Scientist: The target is an anti-sigma factor antagonist from Clostridia, possibly just one domain. Its sequence: MLNIEKITEDGVLTVLLDGKLDTGTTPELSAAVENDAETAEKIIIDMENLKYISSAGLRLLLSLHKKMMPKEGLIIKNVNETNMEIFEFTGFADILNIE

Our starting antibody Fv: VH: EVKLVESGGGLVQPGGSLSLSCAASGFTFSDYLMTWVRQPPGKALEWLALITSEKFGETTEYSASVKGRFTISRDNSQSILYLQMNALRAEDSATYYCTRSKGFDTGFDYWGQGTTLTVSS VL: DIQMTQSPASLSVSVGETVTITCRATKNVDGFLAWYQQKQGRSPQLLVYAGDFLADGVPSRFSGSGSGTQFSLRINSLQSEDFGNYYCQHTDELPLTFGGGTKLEIK

This is the structural model for those sequences.
């Protein structure tokens, strides 16, 4: 299960994730941000309440990161220890912008 | 500057053994996943083995072609990667490359110049 | 094991042309695919990782694309230094298999 909250202010899209970002829920996030990501100058993904991210979820974050590179970027915040180890093991902790 | 320098290649008879080493410099060696890749003359690349970083337990994995015959290991205090090769066969003749990766899914961002093994009677 | 099939096996082209090399996986690799360039007598160099991210220092005339099982490397406005061998590699699961390679030759 994944709950998604979106806040848009001054060209910044903030996305609050609660639950799991996995093969089953990744399409929900993709659909939820599809149109907003086209107009946003910056995306912030808040993972404070995200328990787990799978390879499918990681693929989506990388796709958003690439989309936002010519703009003000994608920022990932509040990553728990489990998900930080996933970013580190896969090699994307230094590629993604994690605060 | 990141640098990887392989050594230990040479001529060996079938059934013989040889140990390769790879001296690493210019980065914190213990933080990186390391691999061995080989290339027979005029042929494609073949991944052989990997060893994870210190943080992830220095666990090892092998391709089926070398499992049971080859052993990857690392000395993090000296920044050296090793490949022990036993029961060598003619098809093991290749240039052997030491490679580095930032992680499992990011590909191999630095390669050494290679060391050549020839297995011949 | 995931097998990688590259095509074409070789290609003869002129400087200034645009080239596309393809790589097909036997199953979905979640976009985790790398491309390498190997010039004659040298070790491979990473060009692209994760399907479409350029490695540091790689000219923008190189680009990766694709998803699922089908991936491409495109070289716009080919330069004389671009001739050599190109390999794809999936990086999704073990073993980390390479494609058979594509030889890019001057026409």
């Amino acid at each position: 299960m994944l709950n998604i909250e979106k806040i848009t202010e001054d060209g910044v899209l903030t996305v609050l994730l609660d639950g799991k970002l996995d093969t089953g829920t990744t399409p929900e996030l993709s659909a939820a941000v599809e149109n907003d990501a086209e107009t946003a100058e910056k995306i912030i993904i808040d993972m404070e309440n995200l328990k787990y991210i799978s390879s499918a979820g990681l693929r989506l974050l990388l796709s958003l990161h690439k989309k936002m590179m010519p703009k003000e970027g994608l920022i990932i915040k509040n990553v728990n220890e489990t998900n930080m180890e996933i970013f580190e093991f896969t090699g994307f902790a230094d590629i993604l912008n994690i605060e | 500057e990141v640098k990887l320098v392989e050594s230990g290649g040479g001529l060996v008879q079938p059934g013989g053994s040889l140990s390769l080493s790879c001296a690493a410099s210019g980065f914190t060696f213990s933080d990186y996943l390391m691999t061995w890749v080989r290339q027979p003359p005029g042929k494609a690349l073949e991944w052989l083995a990997l060893i994870t970083s210190e943080k992830f337990g220095e666990t090892t994995e092998y391709s089926a072609s070398v499992k049971g015959r080859f052993t990857i290991s690392r000395d993090n205090s000296q920044s050296i990667l090793y490949l022990q090769m036993n029961a060598l066969r003619a098809e093991d003749s290749a240039t052997y490359y030491c490679t580095r990766s930032k992680g499992f899914d990011t590909g191999f961002d630095y390669w050494g110049q290679g060391t050549t093994l020839t297995v011949s009677s | 094991d995931i097998q990688m099939t590259q095509s074409p096996a070789s290609l003869s082209v002129s400087v200034g042309e645009t080239v596309t090399i393809t790589c097909r996986a036997t199953k979905n690799v979640d976009g985790f695919l790398a491309w390498y360039q190997q010039k004659q007598g040298r070790s491979p160099q990473l060009l692209v990782y994760a399907g479409d991210f350029l490695a540091d220092g790689v000219p923008s005339r190189f680009s990766g694309s694709g998803s699922g099982t089908q991936f491409s490397l495109r070289i716009n406005s080919l330069q004389s230094e671009d001739f050599g061998n190109y390999y794809c590699q999936h990086t999704d699961e073990l073993p980390l298999t390479f494609g058979g390679g594509t030889k890019l030759e001057i026409k």

Which site does it cover?

Colleague: A largely helical patch. Hydrophobic L58, L62, F89, F92 and I95 lie among basic R59 and K66 and acidic E85 and E88. Target residues are unprefixed, while H: and L: mark the heavy and light chains, each numbered sequentially. All structures and binding effects here are computed, not measured. Each variant is compared with the template, the best design so far.

Scientist: What does H:F104→L/H:T106→S do?

Colleague: Predicted binding is essentially unchanged, so the template stays. In CDR-H3, leucine preserves phenylalanine's packing and backbone hydrogen bond with F89. Serine still lies against G91 and F92 and adds a backbone bond to T90.

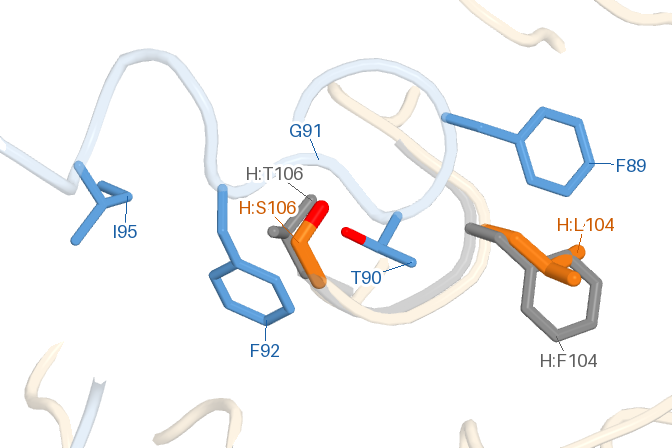
H:F104→L/H:T106→S near F89, T90 and F92, with old side chains gray, new ones orange and target residues blue. Only one of the repeated predictions is pictured each time, with dashes for its possible hydrogen bonds; a bond that most other predictions lack is treated as absent in the text.

Scientist: And H:F56→L/L:F53→L?

Colleague: That is a far poorer predicted binder. In CDR-H2, H:F56 spans E85, E88 and F89, but leucine reaches only F89. In CDR-L2, L:F53 covers L62, H65 and K66, but leucine keeps only K66. The broad rings probably cover surface that leucine cannot, outweighing a new H:K102 salt bridge to D94.

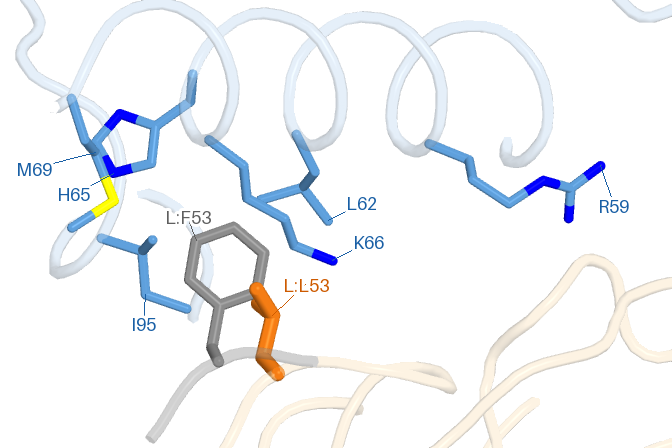
L:F53→L beside L62, H65 and K66.

Scientist: What about H:G103→L/L:F32→L/L:Y49→R?

Colleague: Predicted binding is much weaker, with no reliable placement on the target. In the template, H:G103 grazes F89 to G91, L:F32 rests on L58, L62 and F92, and framework L:Y49 meets F92 and I95. Trading rings for less bulk and a charge may suit this hydrophobic patch badly.

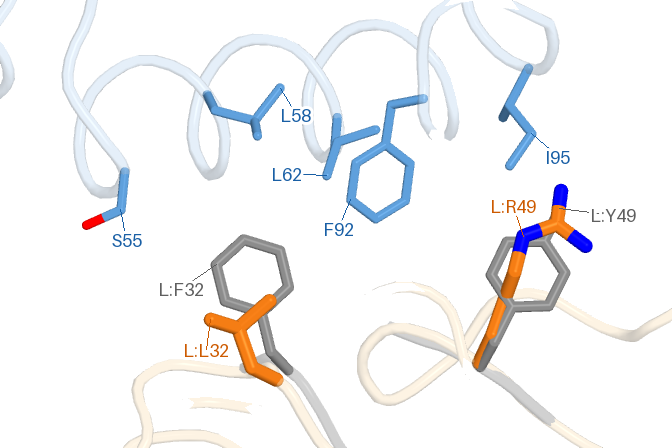
L:F32→L/L:Y49→R overlaid on the template's pose, near L58, L62, F92 and I95.

Scientist: How does H:F56→K/H:D105→Q/H:T106→S fare?

Colleague: It is a poorer predicted binder. Lysine forms a salt bridge with E88 but gives up the ring's packing, the likeliest cost. Glutamine and serine retain their predecessors' contacts along T90 to F92.

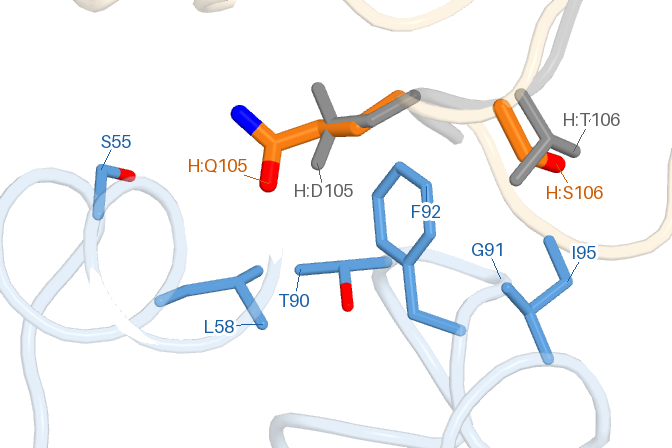
H:D105→Q/H:T106→S beside T90, G91 and F92.

Scientist: And H:F56→W/H:K102→D/L:D30→G?

Colleague: Predicted binding becomes far weaker, and the pose is uncertain. Tryptophan might crowd the F89 surface, aspartate brings negative charge near E88, and glycine removes the side chain that hydrogen-bonds to S55. Any could contribute.

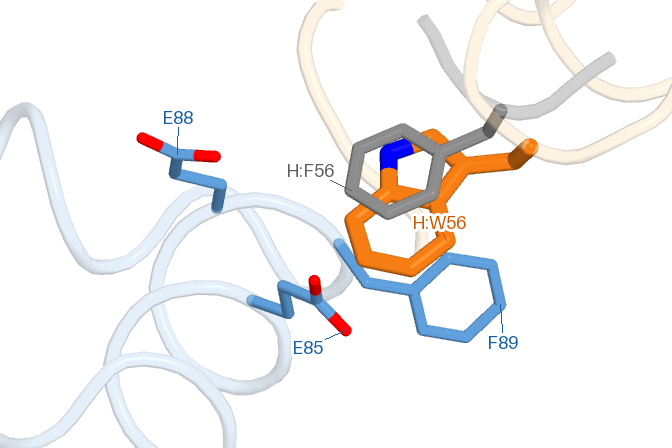
H:F56→W beside E85, E88 and F89.

Scientist: What happens with H:D105→R/L:V29→I/L:G51→L?

Colleague: This is a better predicted binder and becomes the template. Arginine keeps aspartate's contacts with T90 and F92, and its longer side chain reaches S55. L:L51 now brushes R59, L:I29 stays off the target, and L:D30 gains a backbone bond to R59. The extra reach may help, though no substitution is isolated.

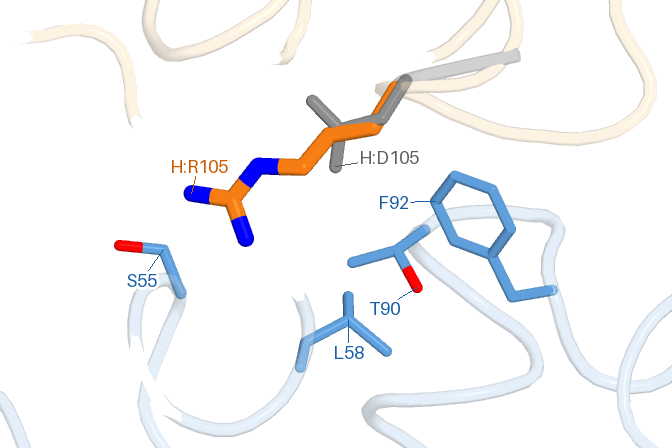
H:D105→R near S55, T90 and F92.

Scientist: Then H:R105→K/H:T106→W?

Colleague: Predicted binding is much weaker. Tryptophan extends to L62 and I95, but lysine leaves F92. H:F104 loses its backbone bond to F89, and L:D30 its bonds to S55 and R59. The bulky ring may displace the loops, which new L:D52 salt bridges apparently cannot offset.

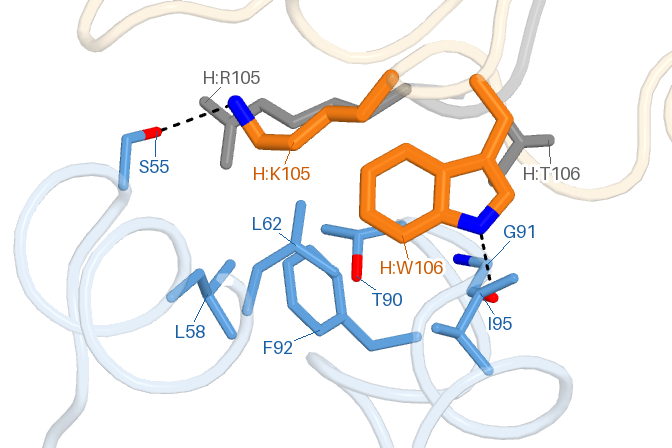
H:R105→K/H:T106→W among S55, L62, F92 and I95.

Scientist: What of H:F56→Y/L:A50→I?

Colleague: A far poorer predicted binder results, with no dependable pose. L:A50 sits against F92 while its backbone bonds to R59, so branched isoleucine may not fit. Tyrosine also adds a hydroxyl to the ring lying on E85, E88 and F89, and the effects cannot be separated.

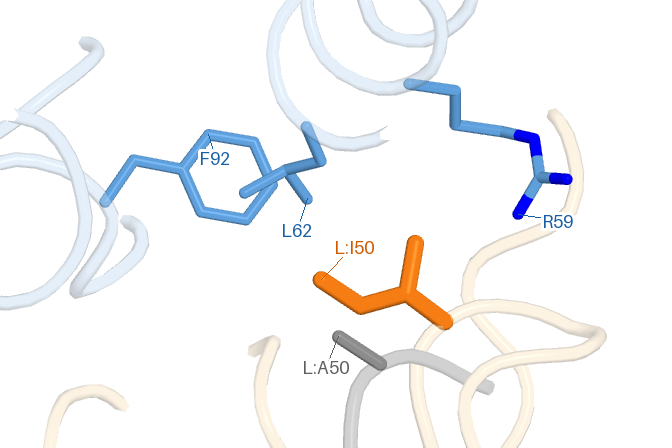
L:A50→I near R59, L62 and F92.

Scientist: And L:L51→Y/L:F53→D/L:D92→T?

Colleague: Predicted binding is far weaker, and the placement is unresolved. L:L51 and L:D92 only skim the target, so suspicion falls on replacing L:F53. A short, charged aspartate could hardly cover L62 and H65, even with K66 nearby.

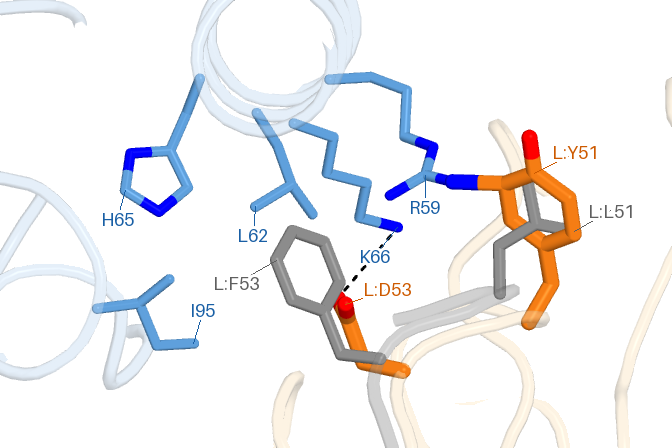
L:L51→Y/L:F53→D near R59, L62, H65 and K66.

Scientist: How about H:F104→L/L:L94→V?

Colleague: Predicted binding is stronger, making this the template. Leucine again preserves the F89 contacts, and position 94 in CDR-L3 has no lasting target contact either way. H:R105 takes over hydrogen bonding to S55 from L:D30. These contacts don't clearly explain the gain, especially as H:F104→L brought none when paired with H:T106→S.

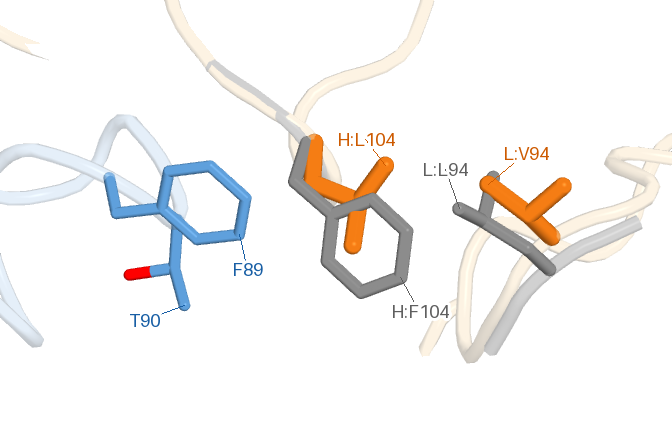
H:F104→L/L:L94→V, shown with F89 and T90.

Scientist: What does H:R105→K/H:T106→I/L:G31→I give?

Colleague: A much poorer predicted binder. Isoleucine at H:106 packs as threonine does, but lysine drops the S55 bond. L:I31 leans on R59 in place of glycine's backbone bond, and L:D30 loses its backbone bond there too. Despite new salt bridges, CDR-L1 seems less well seated.

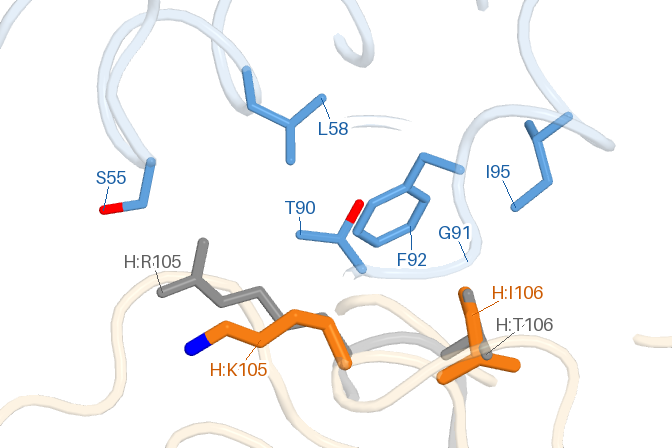
H:R105→K/H:T106→I near S55, T90 and F92.

Scientist: And H:L104→P/H:T106→S/L:D52→I?

Colleague: Predicted binding ends up much weaker, without a trustworthy pose. Proline lacks an amide hydrogen and constrains the backbone that bonds to F89. Isoleucine removes an acid beside K66. Both are likelier causes than the serine, tolerated earlier.

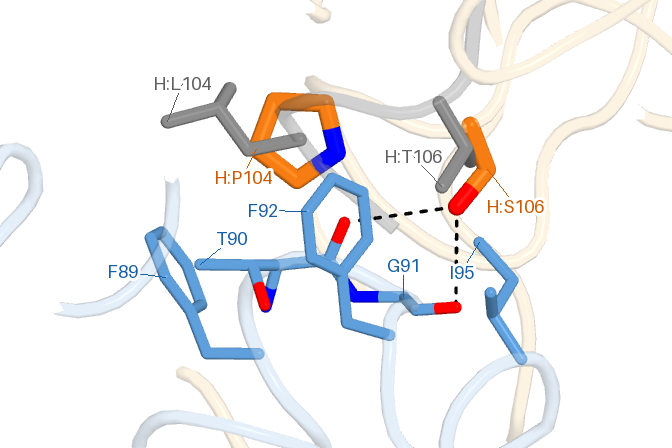
H:L104→P/H:T106→S beside F89, T90 and F92.

Scientist: What about H:G103→R/L:D30→Y/L:F32→T?

Colleague: This variant is a far poorer predicted binder and has no settled position. Threonine cannot match the ring's coverage of L58, L62 and F92. Arginine and tyrosine may also crowd places where smaller residues approach T90 and S55.

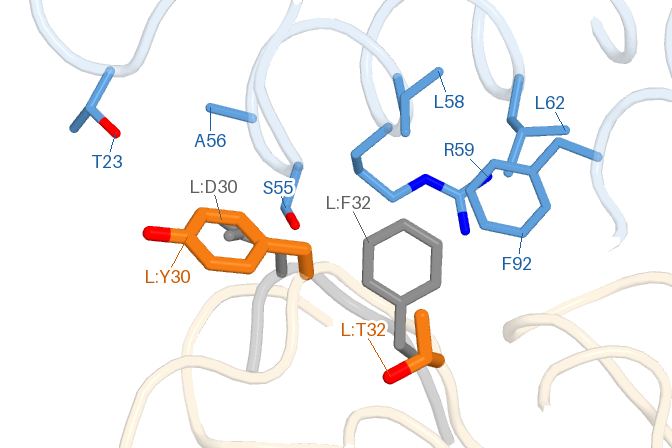
L:D30→Y/L:F32→T near S55, L58, R59 and F92.

Scientist: And H:F108→A/L:Y49→F/L:D92→L?

Colleague: It is a better predicted binder, so it is carried forward. L:F49 keeps tyrosine's packing on F92 and I95, and shedding the hydroxyl may suit those nonpolar neighbors. H:108 remains off the target, and L:92 still just grazes S55. L:D30 reclaims the S55 bond from H:R105 and meets A56, while L:F32 adds R59. The credit belongs to the combination.

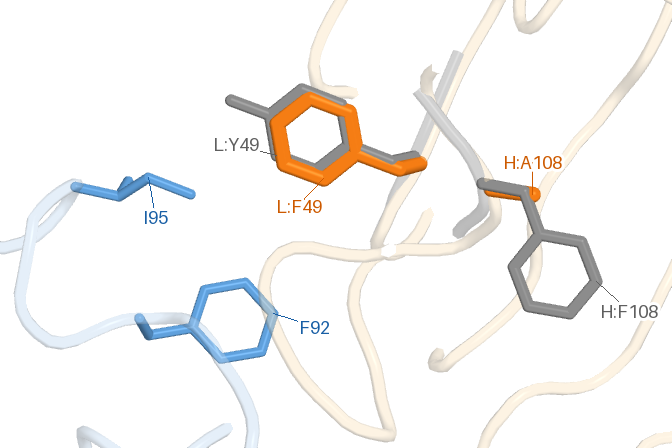
H:F108→A/L:Y49→F, shown with F92 and I95.

Scientist: How does L:F32→I/L:F53→W/L:L92→I do?

Colleague: Predicted binding is far weaker. Tryptophan reaches further, to M69 and I95, but L:I32 abandons S55, L58 and L62, and L:G31 loses its R59 bond. L:92 remains marginal. Extra contact at the edge probably cannot replace central packing.

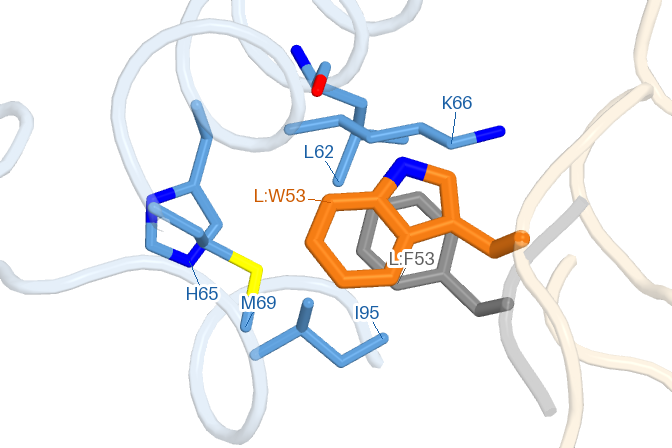
L:F53→W among L62, H65, K66, M69 and I95.

Scientist: And H:R105→Q/L:G31→L/L:F53→P?

Colleague: That makes a much poorer predicted binder. Glutamine holds T90 but not F92, leucine swaps glycine's backbone bond to R59 for packing, and proline leaves L62, H65 and K66 altogether. The losses may compound.

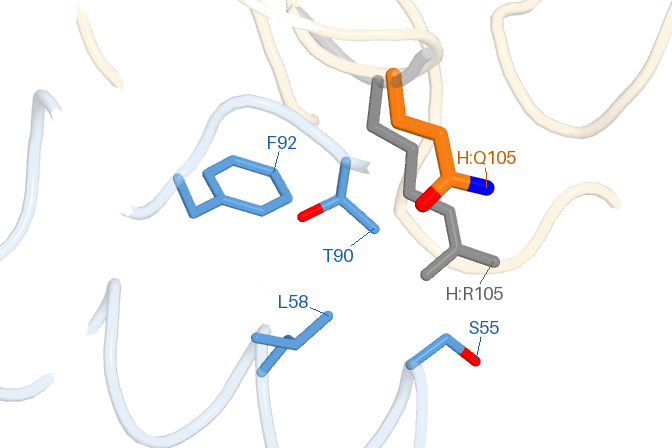
H:R105→Q near S55, T90 and F92.

Scientist: Which design comes out best?

Colleague: The one carrying H:F104→L/H:D105→R/H:F108→A/L:V29→I/L:Y49→F/L:G51→L/L:D92→L/L:L94→V. It is a far better predicted binder than the start, with a confidently modelled interface: VH: EVKLVESGGGLVQPGGSLSLSCAASGFTFSDYLMTWVRQPPGKALEWLALITSEKFGETTEYSASVKGRFTISRDNSQSILYLQMNALRAEDSATYYCTRSKGLRTGADYWGQGTTLTVSS VL: DIQMTQSPASLSVSVGETVTITCRATKNIDGFLAWYQQKQGRSPQLLVFALDFLADGVPSRFSGSGSGTQFSLRINSLQSEDFGNYYCQHTLEVPLTFGGGTKLEIK

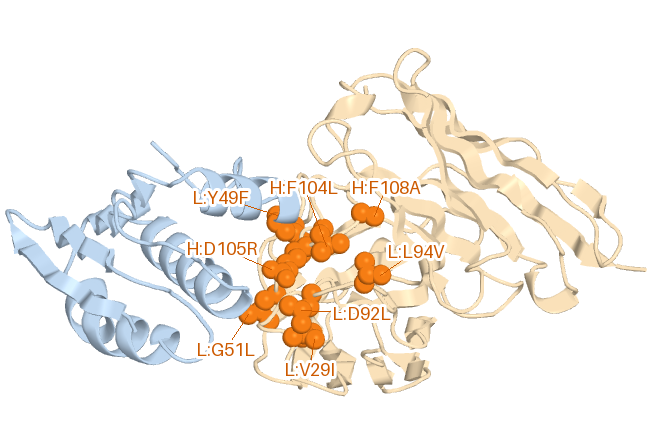
The final complex, with the target pale blue, the binder pale orange and side chains differing from the start as orange spheres.

Scientist: So what does this target want?

Colleague: The predictions favor phenylalanine at H:56 against F89, at L:32 over L58, L62 and F92, and at L:53 along L62, H65 and K66. L:49 suits a ring against F92 and I95. CDR-H3 should keep its backbone bonds to F89 and T90, with leucine or phenylalanine at H:104, a long arginine at H:105, and a small threonine or serine at H:106.

They also favor small L:G31 and L:A50, whose backbones hold R59, with L:D30 at S55, L:D52 by K66 and H:K55 paired with E88. Avoid shrinking the rings at H:56, L:32 and L:53, enlarging L:31, L:50 or H:103, putting proline at contact positions, or trading packing for salt bridges. Since substitutions always come in groups, each single-position preference remains an inference.